Shaping a nanobody against a helical site on an AgmX/PglI domain

A phenylalanine offers its aromatic ring at a helical site otherwise rich in acidic side chains. The site belongs to our target, an AgmX/PglI C-terminal domain-containing protein from Archangium, and the binder is a nanobody. All structures and outcomes here come from computation, not from an assay.

Target sequence: VPPAAEPPSSIEEGEEPMPELPPGTWDPEEVRVALRAVQPLVRECLVDAALRHPGAQTVRLRFTLEARGERGGFQRPEVVESTLQDPFVLACLLDAFADTQFSAPPGKAPLTLTHPFHFRPRKDGGP

Starting nanobody: EVQLVESGGGLVQAGGSLRLSCAASGSDFESLFSRWYRQAPGKQRELVASISSRGSTAYVDSVKGRFTISRDNAENTLYLQMNSLKPEDTAVYYCWDRDRNRPGTDYWGQGTQVTVSS

Numbering runs sequentially along each chain, without an antibody scheme. The phenylalanine is target Phe88, and binder Leu47, Ser50, Ala58 and Val60 initially gather around it. The nanobody's CDR2 loop faces target Asp95, Ala98 and Asp99, while its Arg35 and Arg98 pair with target Asp48 and Glu44, respectively. Each round mutates the best design so far and is compared with it.

We begin in CDR2 with Arg54Lys, which is predicted to be about equivalent to the starting design. Arginine forms a salt bridge with target Asp99, rests against Ala98 and hydrogen-bonds to its backbone. Lysine keeps the charge but only grazes these residues and Asp95, suggesting that arginine's bonds are dispensable. Arg54 stays.

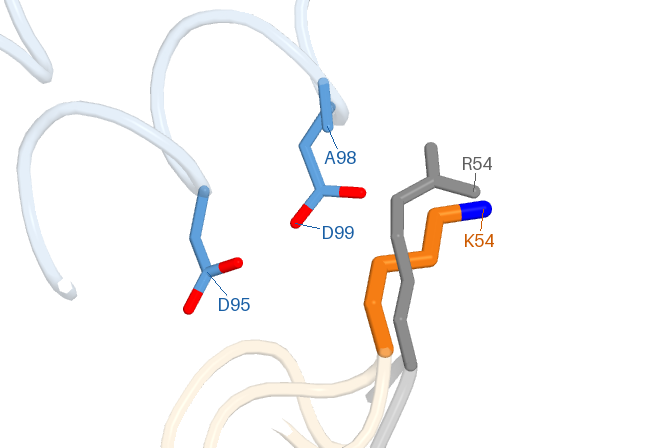
Arg54Lys near target Asp95, Ala98 and Asp99, with the old side chain gray, the new one orange and target residues blue. Throughout, dashed lines are the polar contacts of just the one model drawn; some don't hold up in repeat predictions, and the text doesn't count them.

Introduced next door, Ser53Asp has little effect on predicted binding. Serine hardly reaches target Asp99, and aspartate puts a like charge near it. Any repulsion seems tolerable, but the mutation is not kept.

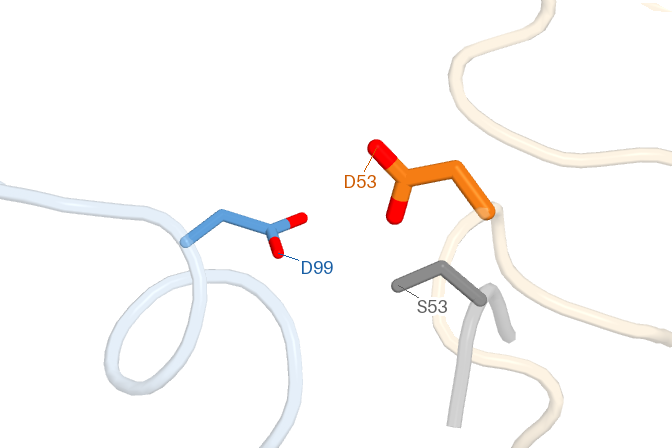
Ser53Asp beside target Asp99.

Predicted affinity after Arg54Asp is reduced. Arginine's contacts with target Ala98 and Asp99 give way to a complex that cannot be modelled reliably. Since lysine loses the salt bridge harmlessly, the likelier problem is a negative charge facing an acidic surface. We keep arginine.

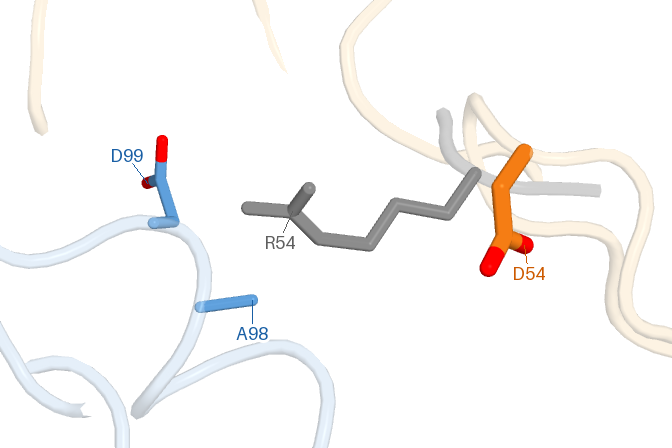
Arg54Asp with target Ala98 and Asp99.

Ala58Gly, also in CDR2, is expected to weaken binding. Alanine's methyl group lies against target Pro87 and Phe88, and without it the binder's placement becomes uncertain. Glycine may both remove nonpolar contact and loosen the backbone, so alanine remains.

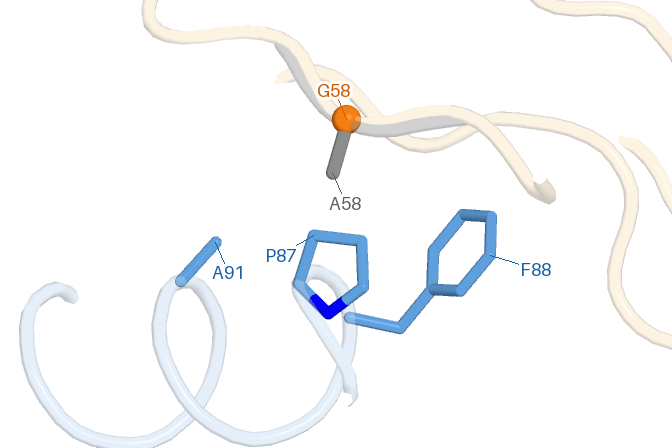
Ala58Gly, with the variant laid onto the earlier design's pose, near target Pro87, Phe88 and Ala91.

The binder bearing Arg98His, in CDR3, is predicted to stick about as well as the best design so far. A salt bridge to target Glu44 is exchanged for a faint touch on Leu41. That charge pair apparently contributes little, and the mutation is set aside.

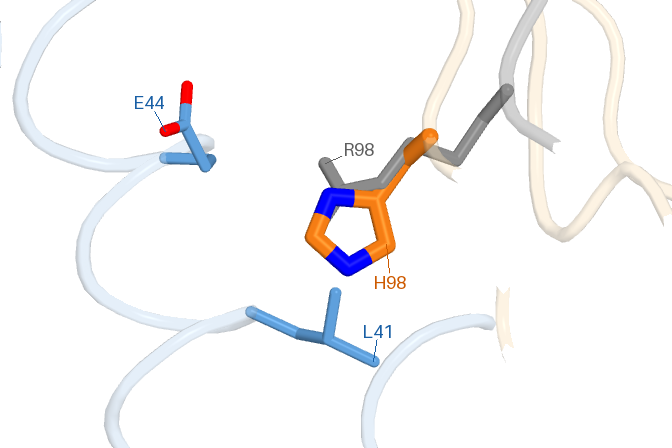
Arg98His with target Leu41 and Glu44.

In predicted binding, the Arg54Tyr variant is essentially unchanged. Tyrosine still leans on target Ala98 but loses arginine's hydrogen bond and its salt bridge to Asp99. Position 54 thus seems to accept a neutral ring as well as a positive charge, though not aspartate. Arginine stays.

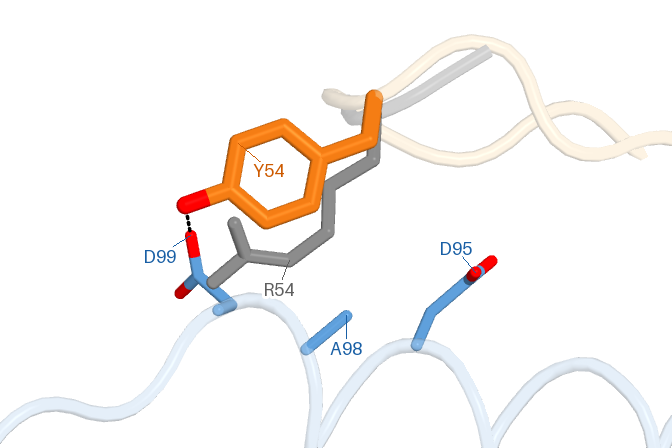
Arg54Tyr, with the old binder laid onto the new pose, near target Asp95, Ala98 and Asp99.

Next comes Ser52Thr in CDR2, computed to be roughly equivalent to the best design so far. Serine sits against target Asp95; threonine does too and adds a hydrogen bond, while binder Arg54 also settles against Asp95. A new bond does not guarantee a gain, and serine is retained.

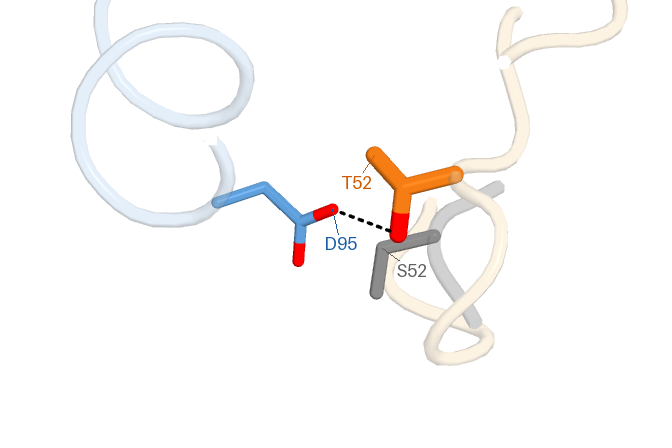
Ser52Thr beside target Asp95.

Placed in CDR3, Arg98Asn makes no real difference to predicted binding. Asparagine only brushes target Glu44, arginine's salt-bridge partner, and binder Arg35 comes near the like charge of target Arg52. The bridge again looks optional, and Arg98 remains.

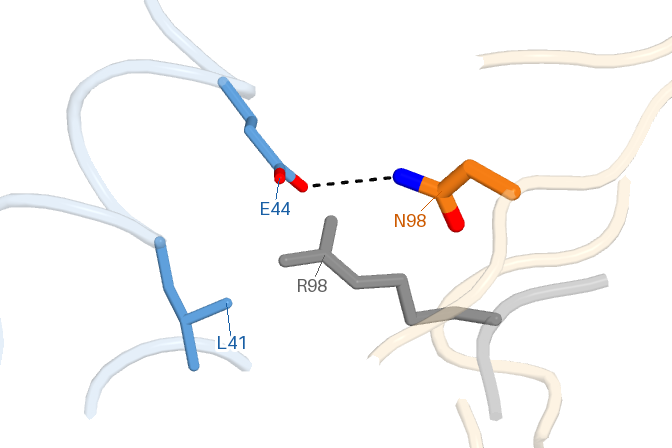
Arg98Asn with target Leu41 and Glu44.

Modelled affinity after Ser56Thr, in CDR2, is improved. Serine has no consistent contact with the target, whereas threonine hydrogen-bonds to Asp95. Both carry a hydroxyl, so threonine's extra methyl may hold that group facing the carboxylate. Thr56 is carried forward.

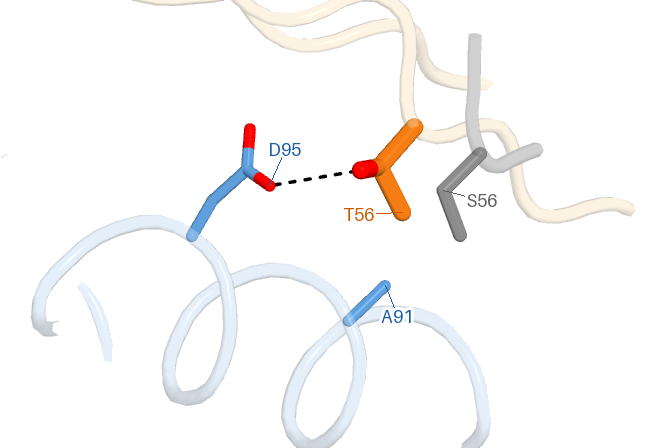
Ser56Thr near target Ala91 and Asp95.

Ser53His is expected to improve binding over the Thr56 design. Where serine scarcely meets target Asp99, histidine hydrogen-bonds to it, although binder Ser52 no longer nestles against Asp95. A longer side chain that can donate a hydrogen bond plausibly suits this acid better than serine or aspartate. His53 joins Thr56.

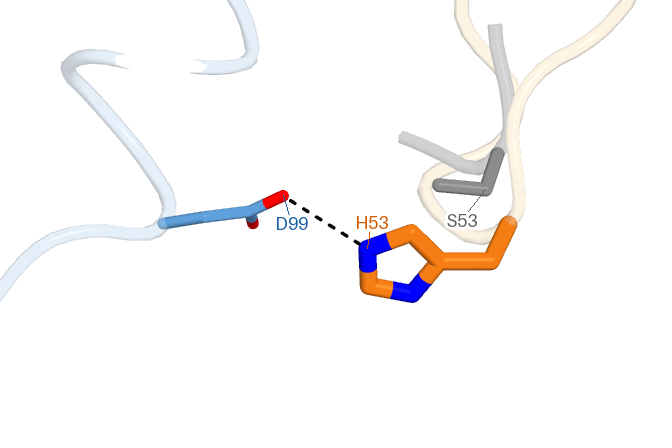
Ser53His beside target Asp99.

The binder bearing Ser50Gly, in CDR2, is predicted to stick less well than the best design so far. Serine lies against target Phe88, which glycine hardly touches, and Ser52 regaining its snug fit on target Asp95 does not compensate. As at position 58, even a small side chain seems valuable beside the ring. Ser50 stays.

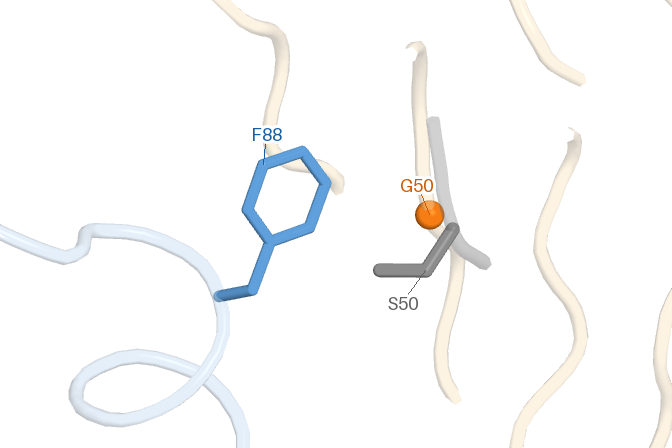
Ser50Gly beside target Phe88.

In modelled binding, the Ser52Pro variant is impaired. Serine by now hydrogen-bonds to target Asp95, while proline can only rest against it. The backbones of binder His53 and Arg54 gain hydrogen bonds to Asp95, and binder Arg100 pairs with target Asp99, but Thr56 loses its bond to Asp95. The rigid proline may reshape the loop at the expense of that useful bond, and it is dropped.

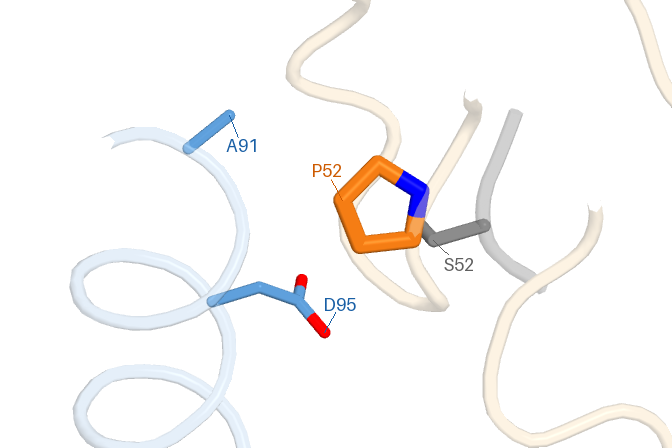
Ser52Pro near target Ala91 and Asp95.

At the same position, Ser52Tyr is computed to be better than the best design so far. Tyrosine gives up serine's hydrogen bond to target Asp95, but lies across Ala91, Cys92 and Asp95 and hydrogen-bonds to the backbone of Phe88. The backbones of binder His53 and Arg54 gain bonds to Asp95, and binder Leu32 meets target Glu44. In exchange, Arg54 loses its salt bridge, Ala58 leaves target Pro87 and Val60 leaves Phe88. Proline gains those backbone bonds too, so the ring's fit and its own hydrogen bond are the likelier advantage. Tyr52 is adopted.

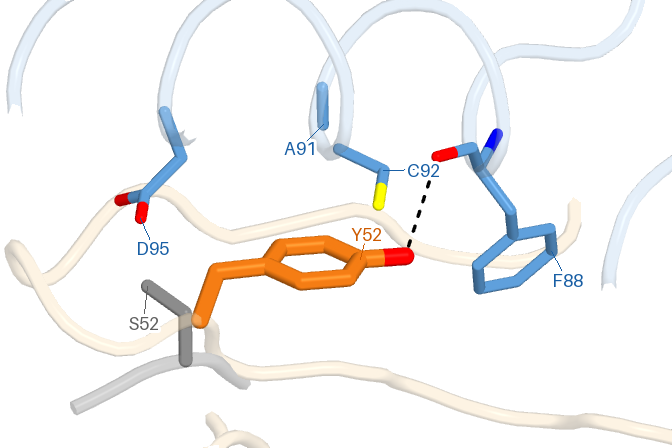
Ser52Tyr with target Phe88, Ala91, Cys92 and Asp95.

Introduced into CDR1, Arg35Thr leaves predicted binding about the same. Arginine pairs with target Asp48 but also sits near the positive target Arg52, and threonine makes no lasting contact. Meanwhile binder Phe33 meets target Glu44 and Cys92, and binder Leu47 meets Arg52. These gains and losses may cancel, and Arg35 is retained.

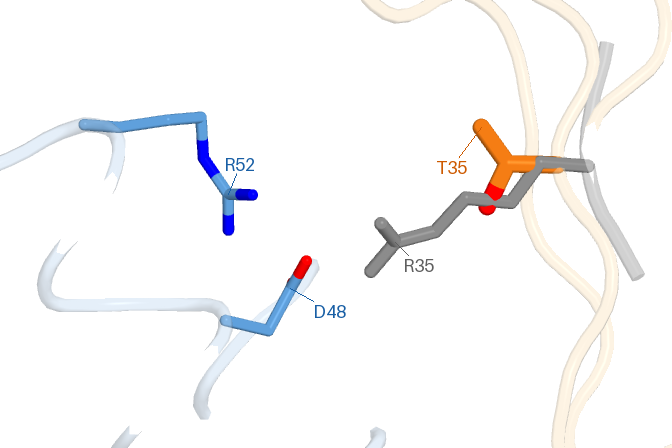
Arg35Thr with target Asp48 and Arg52.

Predicted affinity after Tyr52Trp is greatly reduced. Tryptophan covers target Phe88, Ala91, Cys92 and Asp95 but lacks tyrosine's hydrogen bond to the Phe88 backbone. Binder His53 and Gly55 lose their backbone bonds to Asp95, and His53 no longer fits against Asp99. The bulkier ring, with no hydroxyl, probably pushes the loop out of place. Tyrosine stays.

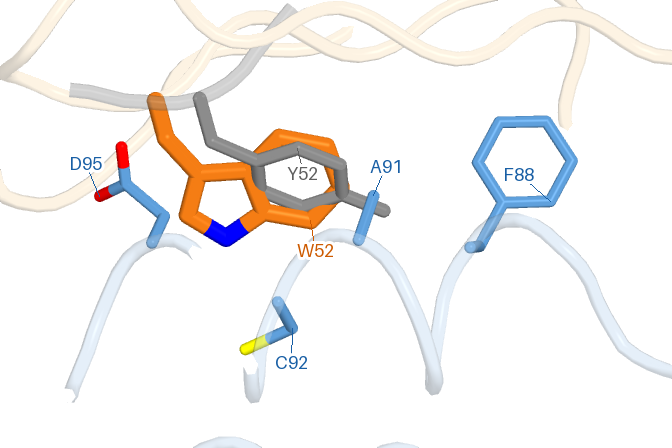
Tyr52Trp with target Phe88, Ala91, Cys92 and Asp95.

The best design overall carries Ser52Tyr, Ser53His and Ser56Thr, all in CDR2. It is predicted to bind far better than the starting nanobody, with a confidently modelled interface.

Final nanobody: EVQLVESGGGLVQAGGSLRLSCAASGSDFESLFSRWYRQAPGKQRELVASIYHRGTTAYVDSVKGRFTISRDNAENTLYLQMNSLKPEDTAVYYCWDRDRNRPGTDYWGQGTQVTVSS

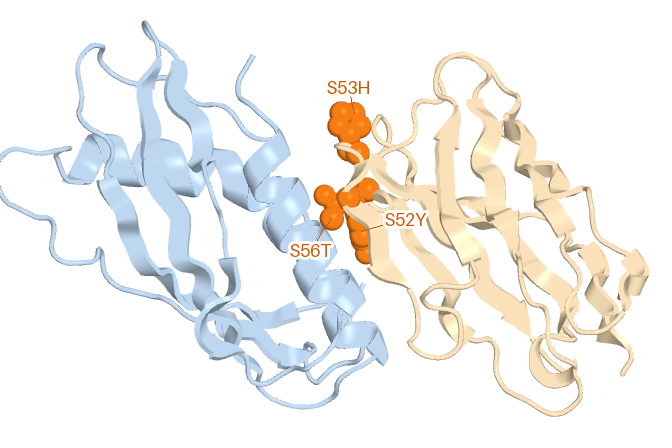
The whole final complex, with the target pale blue, the binder pale orange and side chains that differ from the start as orange spheres.

For this target, the predictions favor a CDR2 loop fitted closely to the stretch from Phe88 to Asp99. They favor tyrosine at binder position 52, to cover target Ala91 and Cys92 and bond to the Phe88 backbone. Target Asp95 draws hydrogen bonds from the backbone of binder residues 53 to 56 and from threonine at 56, while target Asp99 suits histidine at 53. Serine at 50 and alanine at 58 keep small side chains against Phe88.

The binder's arginines at 35, 54 and 98 appear individually replaceable, so their salt bridges deserve less weight than the fit of this loop. The predictions disfavor aspartate at 54, glycine at 50 or 58, and proline or tryptophan at 52.